Interviewer: A histidine marks the start of the strand at the centre of this site, on an AAA family ATPase from Bifidobacterium breve. The binder is a 67-residue minibinder.

The target sequence is: MARIDLMNNERARSFFDGDLDVSRILRNISLETGVPITTDTLVLLDEIQECPRALTALKYFCEDAREYHVIATGSYMGIARHAGRTRSAKSVR

The starting design is: PPPPPKTMIILHGKFNKKVREQAVEVLREKLPNYTVETKGDKIIIRNDDETVIIDLDDPGLQEIVLN

The two are predicted to dock like this:
């Protein structure tokens, strides 16, 4: 598992500046964590609310990195896409 | 009363068998008040009030917000 805490790692937040090249981002994550990123590696981006461009990058991963496994977690901070729009089982309560 | 904190989880890509157990462990770590279990290609996240199902065979991006 390659885990990055985006709250406490400003260098990792900078990986998502500029163009969102999937190969470059994954290589930087591998170098930062010391974990090879393969199609058998879980990548965990923690505190994703600290890096909104990382959310944008995940959308590009759908086109270029479908074979990779990424989980992003964080506190819900009113990200507009998620404010009542996620509509999981709880959204109508 | 203050609103309870909410947890956002975003999953990208198909999760093959080698990483599915790690994904479940992460979900259990982040959602200690939920039961997290797998059935086939799906993760079932539930408590007394709600149930959310994640499709591990979905190559796209899945976003959930839980209390």
């Amino acid at each position: 598992m390659a885990r990055i805490d985006l709250m406490n790692n400003e260098r990792a937040r900078s990986f998502f500046d500029g163009d969102l090249d999937v190969s470059r981002i994954l290589r930087n994550i591998s170098l930062e964590t010391g974990v090879p990123i393969t199609t058998d590696t879980l990548v965990l981006l923690d505190e994703i609310q600290e890096c909104p461009r990382a959310l944008t990058a995940l959308k590009y991963f759908c086109e270029d990195a479908r074979e990779y496994h990424v989980i992003a977690t964080g506190s819900y901070m009113g990200i507009a896409r998620h404010a009542g729009r996620t509509r999981s089982a709880k959204s109508v309560r | 009363p203050p609103p309870p904190p909410k947890t956002m989880i975003i999953l990208h890509g198909k999760f093959n068998k080698k990483v599915r157990e790690q994904a479940v462990e992460v979900l259990r770590e982040k959602l200690p008040n939920y039961t997290v279990e797998t059935k086939g290609d799906k993760i079932i996240i539930r408590n007394d009030d709600e149930t959310v199902i994640i499709d591990l065979d979905d190559p796209g991006l899945q976003e959930i917000v839980l209390n």

How do the two meet?

Designer: The binder's first strand pairs with the target strand running from His69 to Tyr76, while its first helix lies against neighbouring side chains. Every structure and every effect on binding here comes from computation, not from measurement.

Interviewer: What does Ile64→Ala do, in the binder's fifth strand?

Designer: The predicted effect is positive. Ile64 has no lasting contact with the target, and alanine only grazes the target's Ala89. Removing bulk may let the chains settle together, but so faint a contact explains little. This mutant becomes the working design.

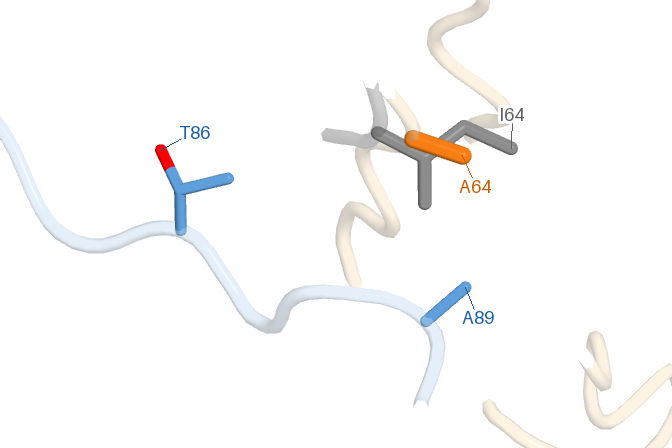
Ile64→Ala, with the old side chain in gray, the new one in orange, and target residues Thr86 and Ala89 in blue. Here and below, any dashes link polar atoms that lie close in one sampled model; some don't hold up in repeat predictions, and the text doesn't count them.

Interviewer: And Val19→Leu, in the first helix?

Designer: Predicted binding is about the same, so valine stays. Both side chains rest against the target's Asp40, Leu42 and His69, so the extra carbon finds no new partner. The binder's Lys18 loses its packing and salt bridge with Asp40, at no evident net cost.

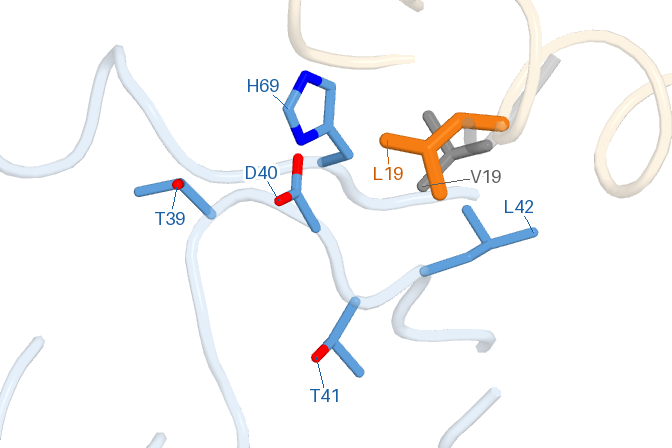
Val19→Leu beside target residues Asp40, Leu42 and His69.

Interviewer: Further along that helix, what about Val26→Ile?

Designer: It comes out level in silico. Valine touches the target's Met1 and Leu44, and isoleucine also reaches Leu42 and Ile71. Covering more of this hydrophobic patch brings no clear advantage, and the working design keeps valine.

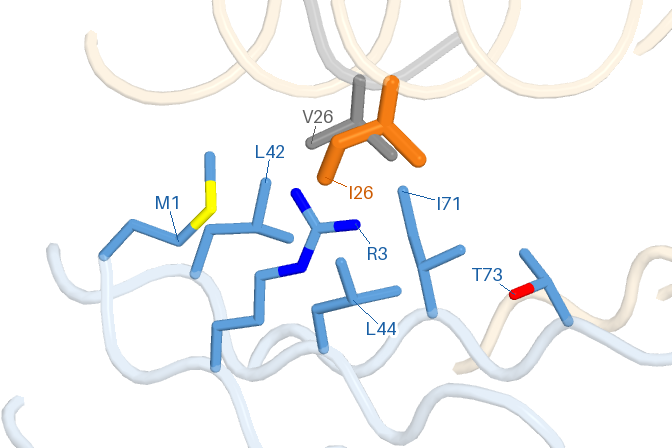
Val26→Ile among target residues Met1, Leu42, Leu44 and Ile71.

Interviewer: How does His12→Lys fare, in the first strand?

Designer: This mutant is predicted to bind more tightly. Histidine lies against the target's Phe61, Cys62 and Val70, pairs its backbone with Val70, and hydrogen-bonds to the backbone of Ala65. Lysine keeps all that and adds a bond to the backbone of the target's Tyr68, although the binder's Ile10 loses touch with the target's Leu58. Lysine's flexible carbon chain probably supplies the packing while its amine reaches the carbonyl oxygens. The swap is carried forward.

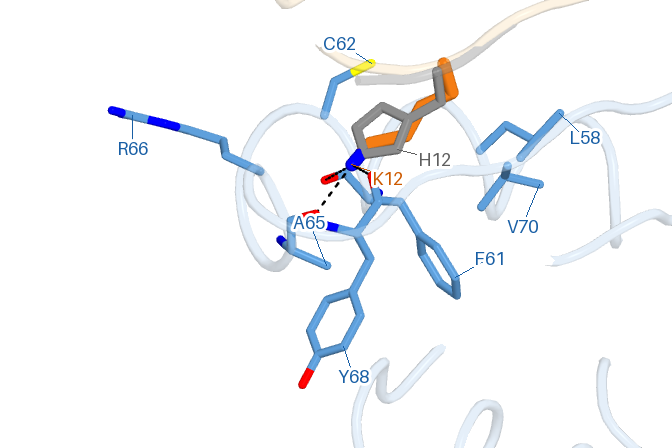
His12→Lys with target residues Phe61, Cys62, Ala65, Tyr68 and Val70.

Interviewer: What happens with Leu61→Ile, in the fifth strand?

Designer: It underperforms the working design in silico and is dropped. Leucine contacts the target's Cys62, whereas isoleucine also meets Leu58 and Lys59. Isoleucine branches closer to the backbone, which changes its shape, but the contacts themselves don't account for the loss.

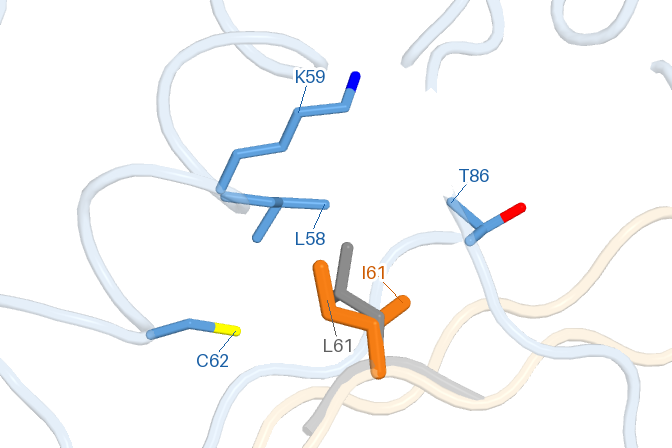
Leu61→Ile near target residues Leu58, Lys59 and Cys62.

Interviewer: And next door in the binder, Gln62→Arg?

Designer: The predicted effect is negative, so glutamine remains. Neither side chain holds a consistent contact with the target, yet the binder shifts its position in the mutant. The longer, positively charged side chain may act indirectly, though no particular contact shows how.

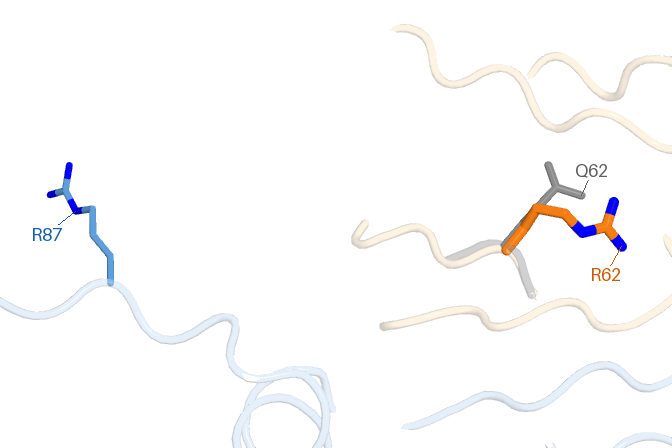
Gln62→Arg with target residue Arg87.

Interviewer: What does Val65→Ile give, in the same strand?

Designer: There is no appreciable change in predicted binding. Either residue leans on the target's Tyr76, so valine seems to offer enough hydrophobic surface there already, and it stays.

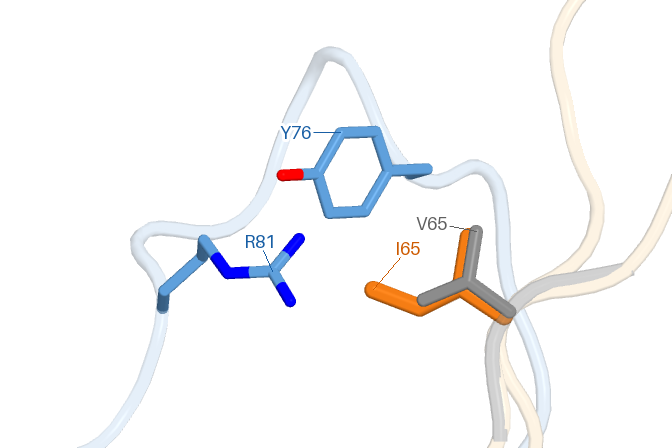
Val65→Ile near target residues Tyr76 and Arg81.

Interviewer: Take Phe15→Ile, in the loop after the first strand.

Designer: That mutant is predicted to bind more weakly. Phenylalanine spans the target's Leu42, His69 and Ile71, while isoleucine reaches only His69. Contacts appear elsewhere, including a hydrogen bond from the binder's Asn16 to that histidine, but they apparently cannot replace the broad aromatic ring. Phe15 is retained.

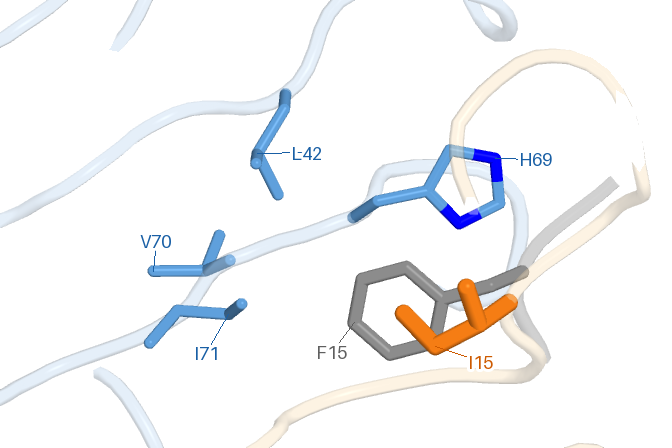
Phe15→Ile beside target residues Leu42, His69 and Ile71.

Interviewer: Back in the first strand, how about Met8→Asn?

Designer: Its predicted effect is negative, and it is set aside. Like methionine, asparagine pairs its backbone with the target's Gly74 and touches Tyr76, and it adds Ile79. The cost may lie further along the strand. Despite some new contacts there, the binder's Leu11 leaves the target's Ile71, and the binder's Lys12 trades the target's Phe61 and Cys62 for Leu58.

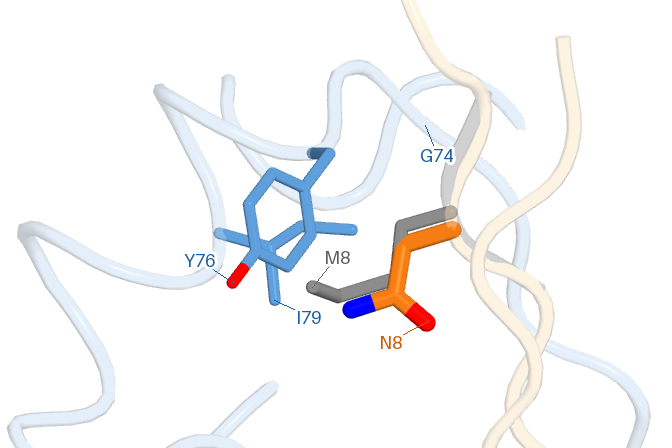
Met8→Asn with target residues Gly74, Tyr76 and Ile79.

Interviewer: Glu63→Asp shortens a side chain in the fifth strand. What follows?

Designer: Weaker binding is predicted, so glutamate stays. Glutamate only brushes the target's Ala89, while aspartate forms a backbone hydrogen bond with it. Other contacts form too, but the binder's Lys12 again leaves the target's Phe61 and Cys62, and also loses its bond to Ala65. That disturbance plausibly outweighs the gains.

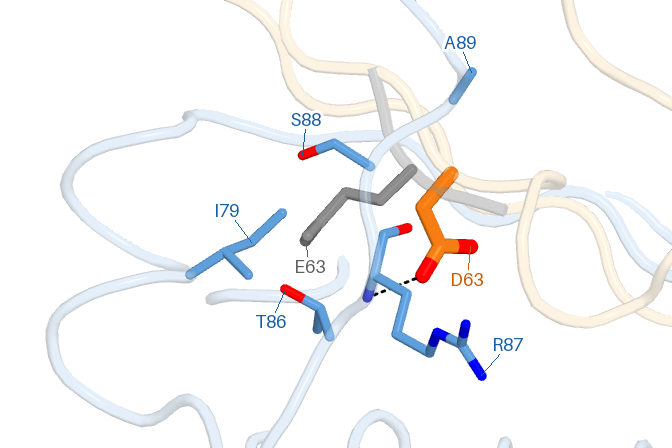
Glu63→Asp near target residues Arg87, Ser88 and Ala89.

Interviewer: And the same shortening in the first helix, Glu29→Asp?

Designer: In silico, it underperforms. Glutamate makes a salt bridge with the target's Arg3, and aspartate is left without a stable partner. The charge is identical, so the missing methylene probably leaves it short of the arginine. The working design keeps Glu29.

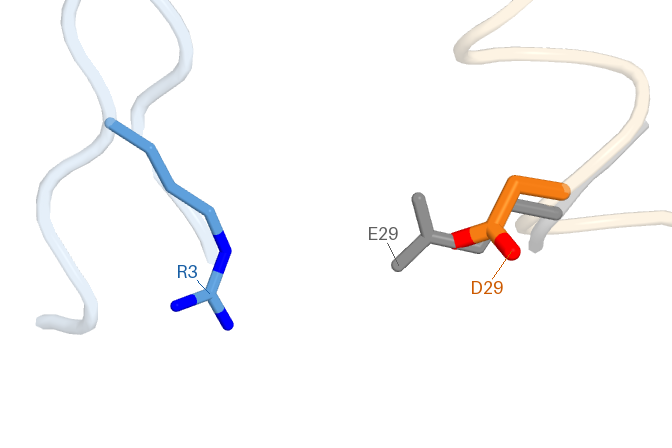
Glu29→Asp with target residue Arg3.

Interviewer: Returning to the loop, what does Phe15→Val do?

Designer: The predicted effect is negative, and phenylalanine stays. Where the ring covers the target's Leu42, His69 and Ile71, valine scarcely reaches His69. The binder's Gln22 picks up Leu42, but its Met8 loses the target's Tyr76. Together with the isoleucine mutant, this suggests that a small hydrophobic side chain cannot span the patch.

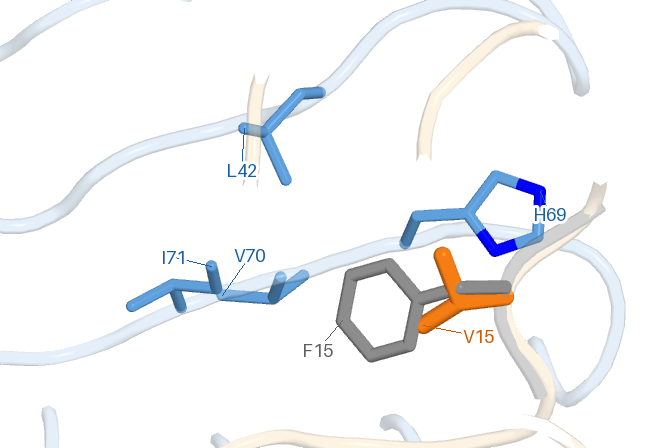
Phe15→Val beside target residues Leu42, His69 and Ile71.

Interviewer: What about Met8→Arg in the first strand?

Designer: It outperforms the working design in silico and takes its place. Arginine keeps the backbone bond to the target's Gly74 but gives up methionine's contact with Tyr76. Elsewhere, the binder's Ile10 and Lys12 gain packing against the target's Ala72 and Leu58, respectively. The binder's Lys14 switches its backbone bond from the target's His69 to Arg66, and the binder's Leu11 leaves the target's Ile71.

The arginine side chain has no clear partner, so the benefit looks indirect. Unlike asparagine, it doesn't cost Lys12 its contact with the target's Cys62, which may be part of the difference.

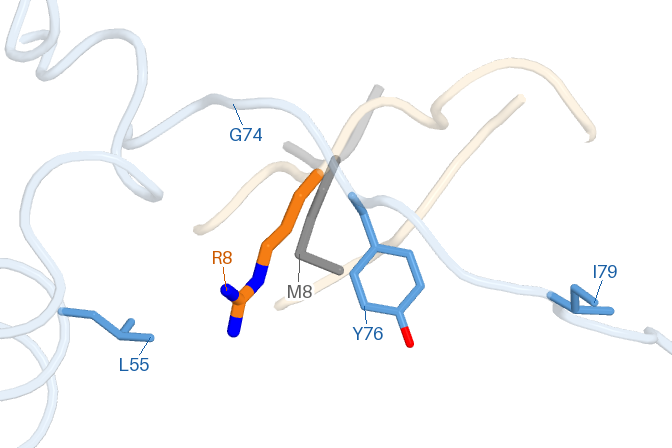
Met8→Arg with target residues Leu55, Gly74, Tyr76 and Ile79.

Interviewer: With the binder's Arg8 in place, how does Val26→Ile fare in the helix?

Designer: The predicted effect is again neutral. Both residues now touch the target's Met1, Leu44 and Ile71. A new contact between the binder's Pro59 and the target's Arg66 makes no apparent difference, and valine is kept.

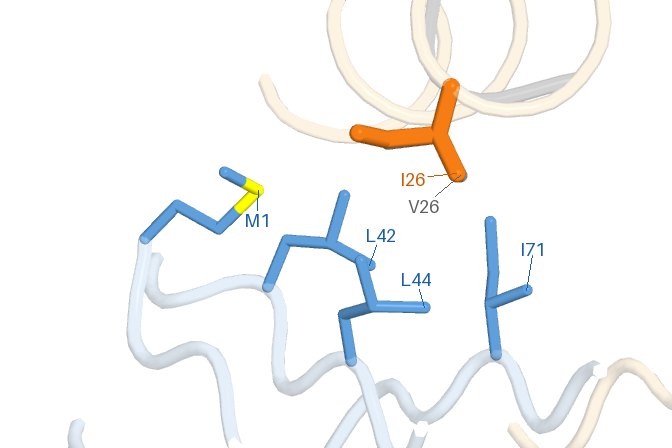
Val26→Ile with target residues Met1, Leu42, Leu44 and Ile71.

Interviewer: And Leu61→Ile in the fifth strand of this working design?

Designer: This time predicted binding hardly moves, and leucine stays. Leucine now sits against the target's Leu58, Lys59 and Cys62 and pairs its backbone with Val92. Isoleucine preserves these and adds packing against Val92, while contacts around the binder's first strand reshuffle. The effect of this swap seems to depend on its surroundings, though it helps in neither setting.

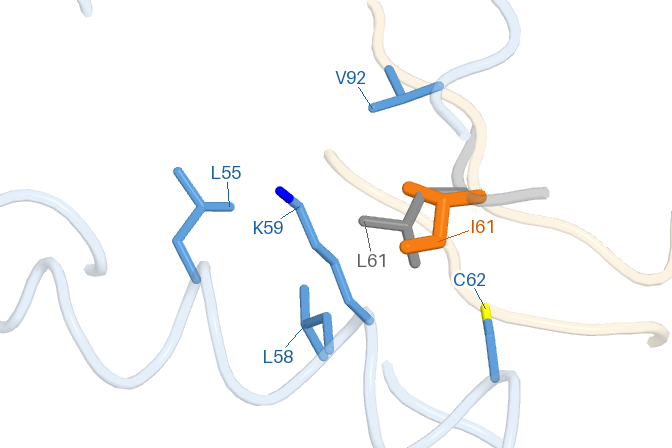
Leu61→Ile among target residues Leu58, Lys59, Cys62 and Val92.

Interviewer: What comes of Ile53→Thr, in the fourth strand?

Designer: The mutant is predicted to bind more weakly and is not kept. Both residues make backbone hydrogen bonds with the target's Arg87 and Ala89, so the local contacts offer no explanation. However, the binder's Lys14 and Leu56 lose their backbone bonds to the target's Arg66. A smaller, more polar side chain may support those binder loops less well.

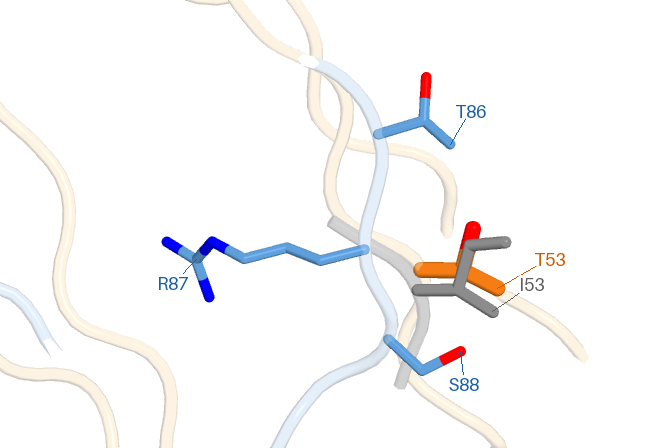
Ile53→Thr near target residues Thr86, Arg87 and Ser88.

Interviewer: And Val26→Lys, in the first helix?

Designer: It underperforms in silico, so valine remains. Of valine's target partners, Met1, Leu44 and Ile71, lysine keeps only Leu44, and contacts along the binder's first strand rearrange. A charged tip probably suits this hydrophobic patch poorly, which fits with isoleucine being tolerated.

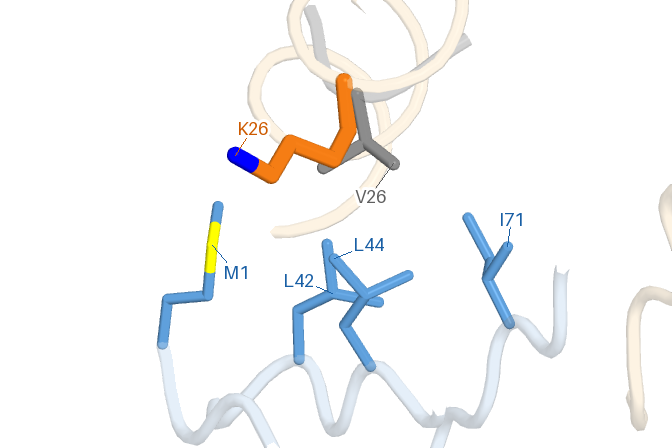
Val26→Lys among target residues Met1, Leu44 and Ile71.

Interviewer: Which design is the best overall?

Designer: The one carrying Ile64→Ala, His12→Lys and Met8→Arg, which is predicted to bind far more tightly than the starting design. Its interface is modelled with confidence.

Its sequence is: PPPPPKTRIILKGKFNKKVREQAVEVLREKLPNYTVETKGDKIIIRNDDETVIIDLDDPGLQEAVLN

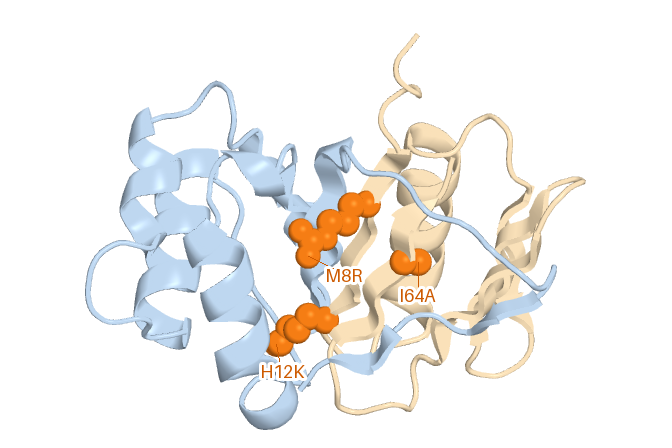
The whole final complex, with the target in pale blue, the binder in pale orange, and the side chains that differ from the start as orange spheres.

Interviewer: So what does this target want from a binder?

Designer: The predictions favor backbone pairing along two stretches. Binder positions 6, 8, 10 and 12 pair with the target's Tyr76, Gly74, Ala72 and Val70, while positions 51, 53, 61 and 63 pair with the target's segment from Arg85 to Val92.

For the binder's side chains, they favor lysine at 12 to combine packing with bonds to the target's backbone, a broad phenylalanine ring at 15, and glutamate at 29 to reach the target's Arg3. Valine suffices at 19, 26 and 65, where a larger hydrophobic residue adds nothing clear. Leucine suits 61 and isoleucine suits 53, while arginine at 8 and alanine at 64 seem to help indirectly.

They argue against smaller aliphatic residues at 15, lysine at 26, aspartate at 29 or 63, asparagine at 8, threonine at 53 and arginine at 62. An extra contact alone is a poor guide to predicted binding here, because a swap can gain a neighbour locally while unsettling another part of the interface.